# Reshaping a minibinder's interface with a FeoC domain protein

The binder studied here covers a surface formed by the amino terminus and neighboring helices of its target, the transcriptional regulator HTH-type FeoC domain-containing protein from Haematospirillum. This surface mixes hydrophobic side chains with positively charged arginines and lysines.

Target sequence: MNSLFAIRHCLQTYGPLSAADIAAHVNSTEEAVEPLIERWIAKGKARRITAPPPCGTRRGGCTTCPSVSVDLYEWV

The starting design is a helical minibinder of 82 residues that meets the target with its first and second helices.

Starting sequence: SLSPAKRAELARLDSELAERFLAIEDSVGRVPPAILEFAYRSGNRVQRRIERLLERGEPFDADAILDEAEREFRRFVARVQQ

All structures and outcomes below are computed predictions, and none has been checked by experiment. Each mutant is compared with the parent sequence, meaning the best design so far, and every replacement is made in the binder.

## The surface facing target F5 and R8

The first mutant combines A18M and S27E, both in helix 1, and is predicted to bind far more tightly. Binder A18 reaches only target F5, whereas methionine lies against target L4, F5, R8 and W40. Position 27 has no lasting contact in either form. Elsewhere, binder Q47 gains a contact with target M1, while some contacts with target K43 and K45 disappear.

A long, flexible side chain filling hydrophobic space is the likely explanation, although the replacements are not tested separately. Both enter the parent sequence.

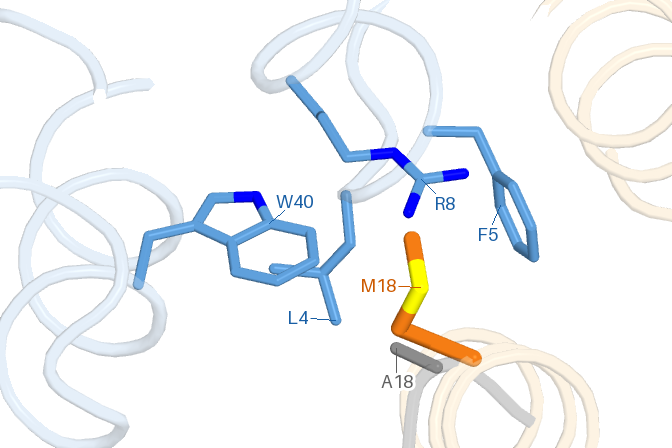
A18M beside target L4, F5, R8 and W40, with the old side chain in gray, the new one in orange and target residues in blue. These views use one predicted model apiece and draw its polar contacts as dashes; the text goes by what most predictions agree on, which may be fewer bonds.

With L36D in helix 2 and A62V in helix 3, predicted affinity falls sharply. Binder L36 grazes target R8 and Q12, and aspartate gives up that contact. Position 62 stays out of the interface. So small a loss hardly explains the result, though both new residues generally suit a helix less well than those they replace.

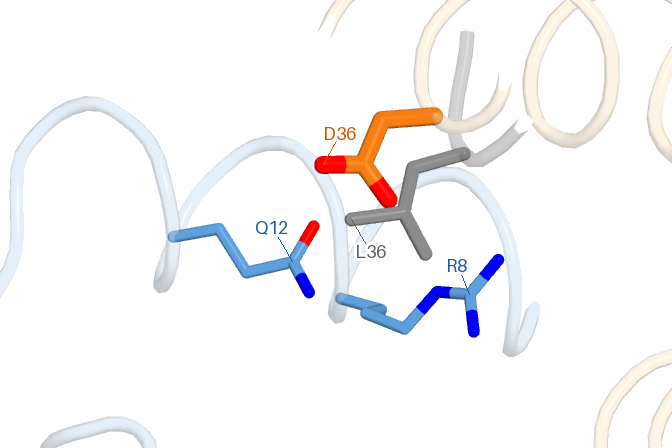
L36D with target R8 and Q12.

A39I, in helix 2, is predicted to be deleterious. Isoleucine presses against target F5 and R8, which alanine only skims. However, binder D14 loses its packing with target L4, binder Y40 leaves target F5, and binder N44 loses its hydrogen bond to target S3. The added bulk may gain local contact by nudging the rest of the interface out of place.

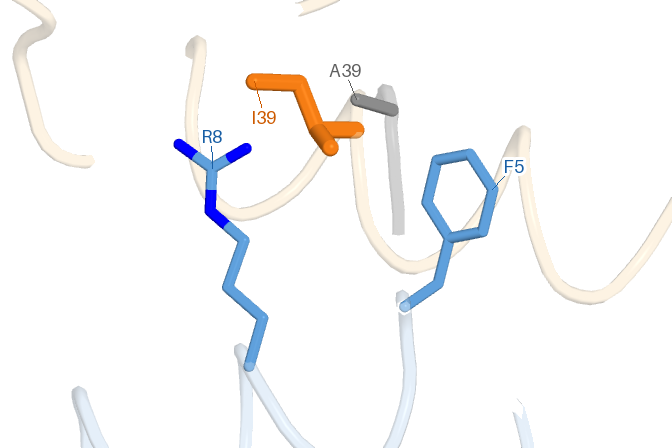
A39I next to target F5 and R8.

The helix 1 replacement F21P is computed to be highly unfavorable. Binder F21 rests against the ring of target F5, and the mutant cannot be placed reliably on the target. Proline removes that aromatic surface and lacks the backbone hydrogen used in helical hydrogen bonds, so both packing and helix shape may suffer.

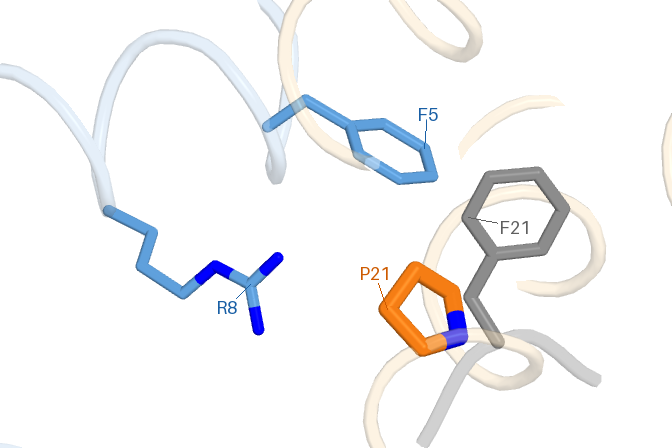
F21P near target F5 and R8, with the mutant superimposed on the parent's pose.

## Helix 1 near target L4, and positions on the other helices

When D14M and S15Q are made together, the modelled interface deteriorates. Binder D14 sits against target S3 and L4 and hydrogen bonds to the backbone of L4. Methionine trades these contacts for one with target F5. Glutamine keeps the hydrogen bond that binder S15 makes to target R39 and adds packing with target L4 and R39. The lost backbone bond is a plausible cause, since aspartate is well suited to capping the exposed amide groups at the start of a helix.

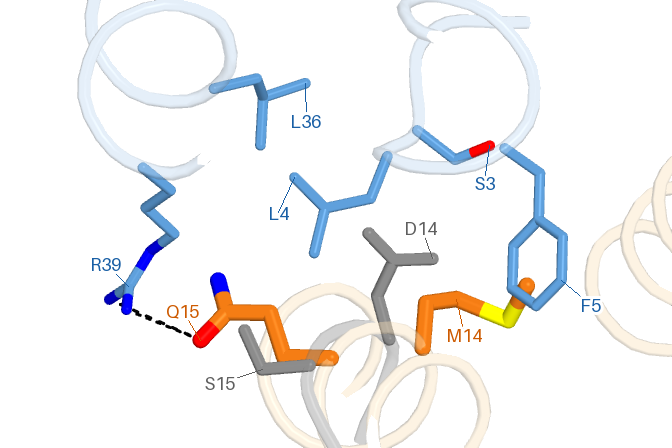
D14M and S15Q among target S3, L4, F5, L36 and R39.

D63E, in helix 3, is predicted to be neutral. Neither side chain engages the target consistently, and the negative charge is preserved. The parent sequence keeps its aspartate.

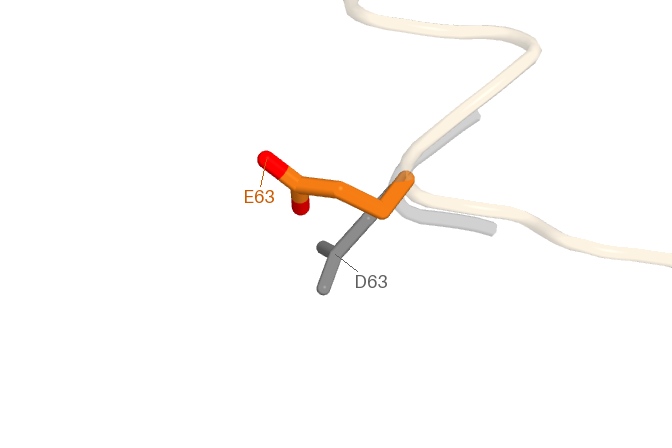
D63E, with no target residue near enough to show.

The mutant carrying M18A and L36T is predicted to bind much more weakly. Alanine at position 18 retains target F5 but no longer reaches target L4, R8 or W40. Threonine at position 36 keeps a glancing contact with target R8 and loses the one with target Q12. This fits an important role for binder M18, though position 36 may contribute, as it also changes in the unfavorable L36D mutant.

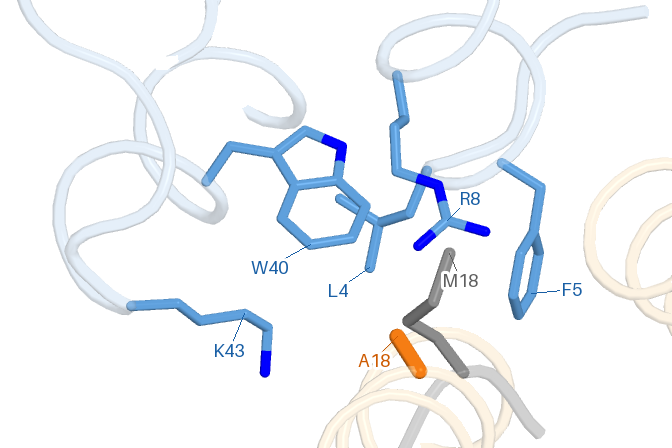
M18A with target L4, F5, R8, W40 and K43.

S15Y leaves predicted affinity about where it is. The serine's hydrogen bond to target R39 gives way to tyrosine packing against target L4 and R39. The gain and the loss may roughly cancel, and the replacement is not carried forward.

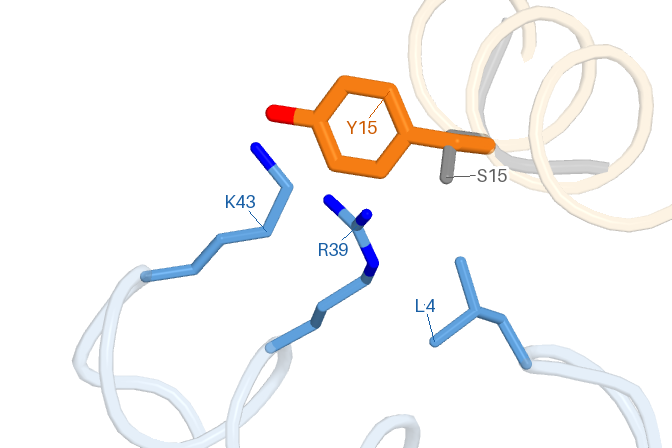
S15Y beside target L4, R39 and K43.

## Along the target's basic side chains

Together, E37L and A39E in helix 2 are predicted to be strongly deleterious. Leucine loses the faint contact of binder E37 with target H9, while the new glutamate at position 39 forms a salt bridge with target R8. A new charge pair therefore does not guarantee improvement. As with A39I, there may be too little room for a larger residue, although E37L could share the responsibility.

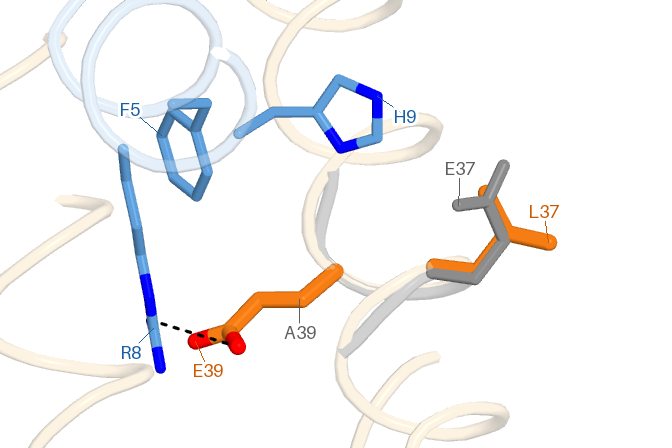
A39E and E37L with target F5, R8 and H9.

With S15D, predicted affinity rises. Where serine offers a hydrogen bond to target R39, aspartate nestles against target L4 and R39 and forms a salt bridge with target K43. Tyrosine reaches the same packing partners without a benefit, which suggests that the negative charge is what suits this basic patch. S15D joins the parent sequence.

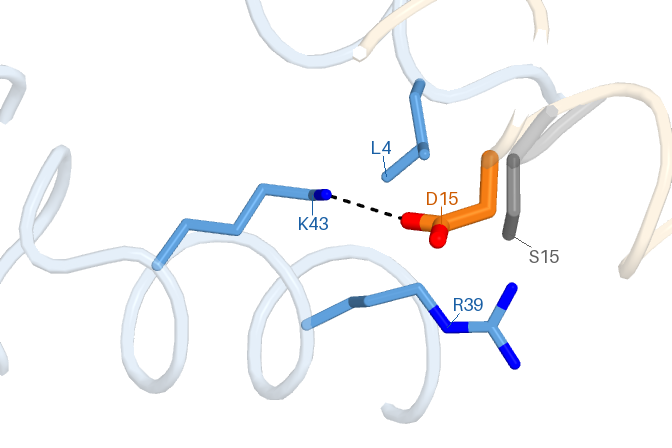
S15D beside target L4, R39 and K43.

Pairing D26N in helix 1 with G43T in helix 2 is computed to be very unfavorable. In the parent sequence, binder D26 brushes target K45 and binder G43 lies just within reach of target F5. The mutant's position on the target is too uncertain for its contacts to be read. Threonine may crowd the ring, and asparagine removes a charge near a lysine, but these effects cannot be separated.

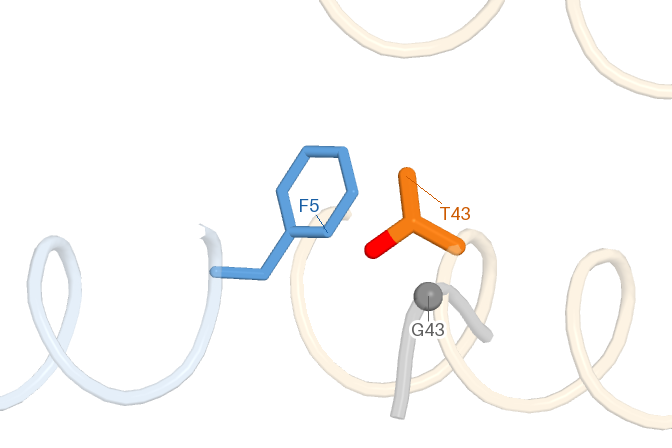
G43T next to target F5.

D14T and E19Q, both in helix 1, give a mutant predicted to bind far more weakly. Threonine touches target F5 but loses the aspartate's contacts with target S3 and L4, including the backbone hydrogen bond. Glutamine reduces the salt bridge between binder E19 and target K43 to a marginal contact. Either loss could matter, and a new hydrogen bond from binder Q47 to target S3 apparently does not compensate.

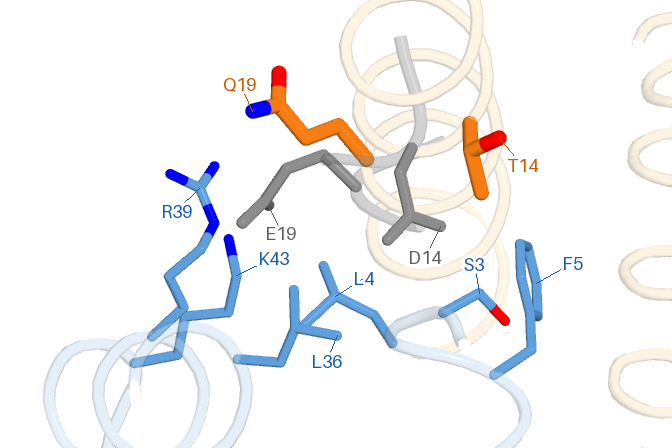
D14T and E19Q among target S3, L4, F5, L36, R39 and K43.

After E37K and A39L, the modelled interface deteriorates markedly. Lysine loses the light contact with target H9 and adds positive charge near an already basic surface. Leucine leans on target F5 and R8 more fully than alanine does. Isoleucine, glutamate and leucine at binder position 39 all accompany poorer predictions, pointing to a size limit, though only isoleucine is tested alone.

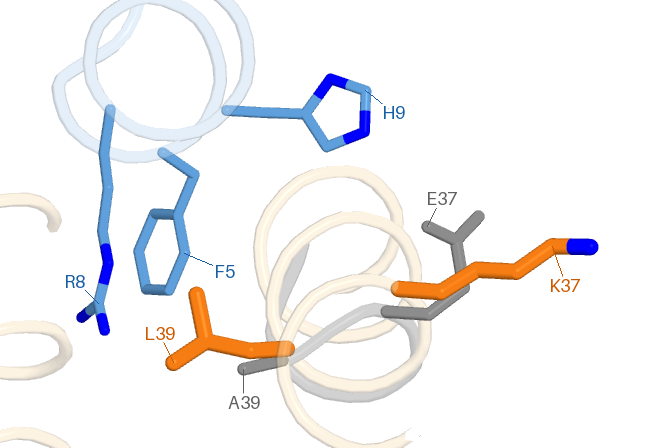
A39L and E37K with target F5, R8 and H9.

E25Y, in helix 1, makes predicted affinity fall steeply. Binder E25 forms a salt bridge with target R8, and with tyrosine no dependable binding arrangement emerges. A bulky, uncharged ring cannot reproduce the charge pair and may also fit poorly here.

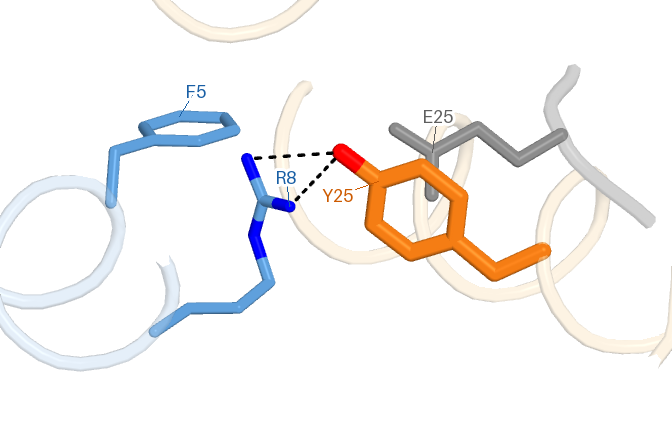
E25Y near target F5 and R8.

## The target's amino terminus and first helix

The helix 2 pair N44Q and E51R is predicted to be neutral. Glutamine preserves the hydrogen bond to target S3. Arginine makes fuller contact with target M1 than glutamate does, but binder R48 loses its own contact with that residue. Binder Q47 gains a hydrogen bond to the backbone of target N2. The contacts seem to be redistributed without net benefit, and neither replacement is kept.

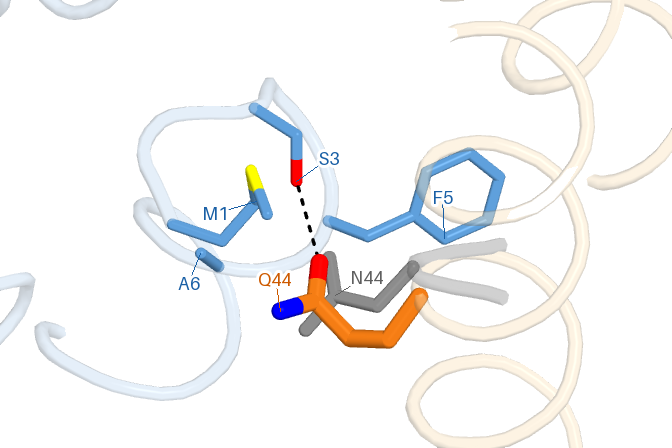
N44Q with target M1, S3, F5 and A6.

M18D with N44L is predicted to be severely deleterious. In the parent sequence, binder M18 lies among target L4, F5, R8 and W40, and binder N44 hydrogen bonds to target S3. The mutant has no trustworthy placement to compare. Burying a short, charged side chain in the methionine's largely hydrophobic site is probably costly, even with an arginine nearby, but an effect of N44L cannot be excluded.

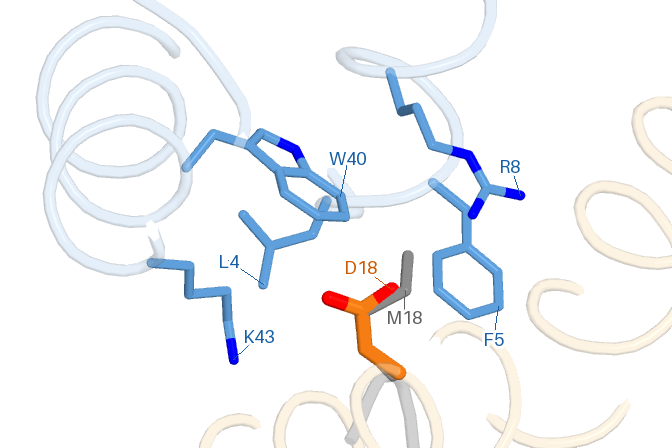
M18D among target L4, F5, R8, W40 and K43.

N44V with Q47I is predicted to be beneficial. Valine gives up the hydrogen bond to target S3 and lightly touches target M1, F5 and A6. Isoleucine keeps the glutamine's contact with target M1 and extends to target F5. Meanwhile, binder D14 picks up a hydrogen bond to target S3. The pair appears to enlarge the hydrophobic contact while leaving that serine a polar partner. Neither replacement can be credited alone, and both enter the parent sequence.

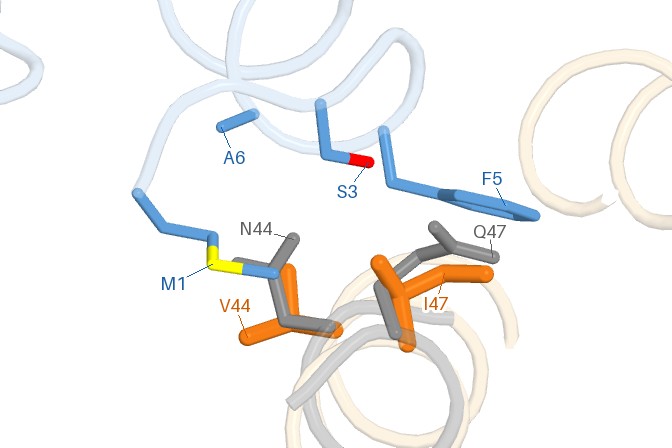
N44V and Q47I with target M1, S3, F5 and A6.

Combining D14E with Y40N is computed to be strongly unfavorable. Glutamate keeps the backbone bond to target L4 and reaches target F5, but loses the hydrogen bond to target S3. Binder Y40 covers target F5, A6 and H9, whereas asparagine contacts target R8 and H9 and hydrogen bonds to target R8 and Q12. Binder V44 settles more firmly against target F5 and A6, and binder D15 loses contact with target L4. The missing aromatic cover, the longer acid or both may outweigh the new contacts.

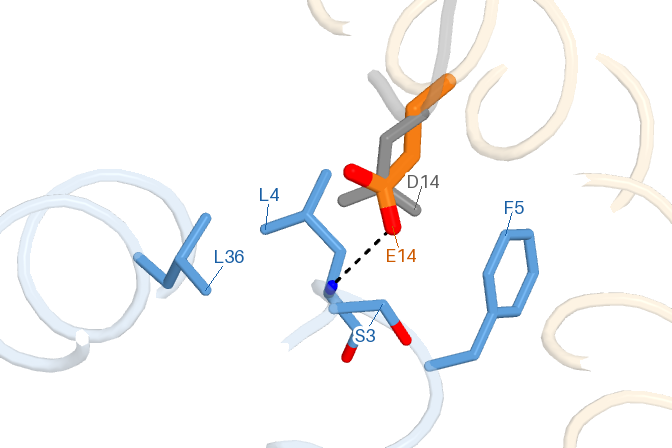
D14E beside target S3, L4, F5 and L36.

## The interface as a whole

The best design overall carries S15D, A18M, S27E, N44V and Q47I. It is predicted to bind far more tightly than the starting design, and its interface is modelled with confidence.

Final sequence: SLSPAKRAELARLDDELMERFLAIEDEVGRVPPAILEFAYRSGVRVIRRIERLLERGEPFDADAILDEAEREFRRFVARVQQ

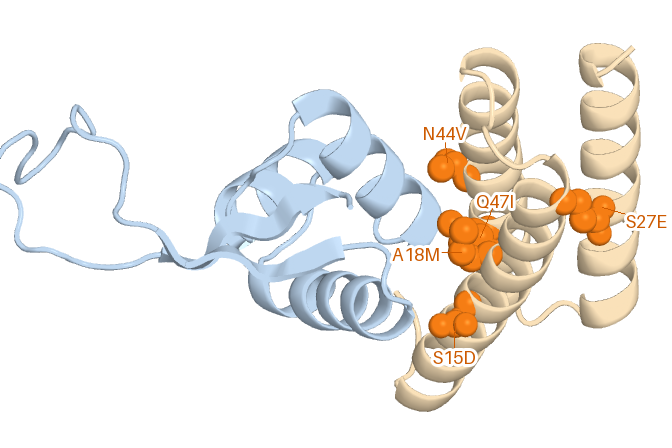
The final complex, with the target in pale blue, the binder in pale orange and side chains that differ from the start as orange spheres.

The predictions favor a binder that surrounds target F5 with hydrophobic and aromatic side chains, here binder L17, M18, F21, Y40 and I47. A long nonpolar residue suits position 18, where it also reaches target L4 and joins binder L22 against target W40. Toward target M1, which binder R48 also contacts, valine and isoleucine are favored as a pair at positions 44 and 47.

Around this core, the predictions favor well-placed acids. Binder D14 hydrogen bonds to target S3 and the backbone of target L4, and every mutant that alters it fares worse, although each also carries another replacement. In the final model, salt bridges link binder D15 to target R39 and K43, binder E19 to target K43, and binder E25 to target R8.

The clearest things to avoid in the binder are proline at position 21, extra bulk at position 39 and tyrosine in place of the acid at position 25. With less certainty, the paired replacements also argue against a small or charged residue at position 18 and against altering binder L36, Y40 or G43. Overall, the predictions favor close hydrophobic packing around target F5, small residues where space appears tight, and negative charges facing the target's basic rim.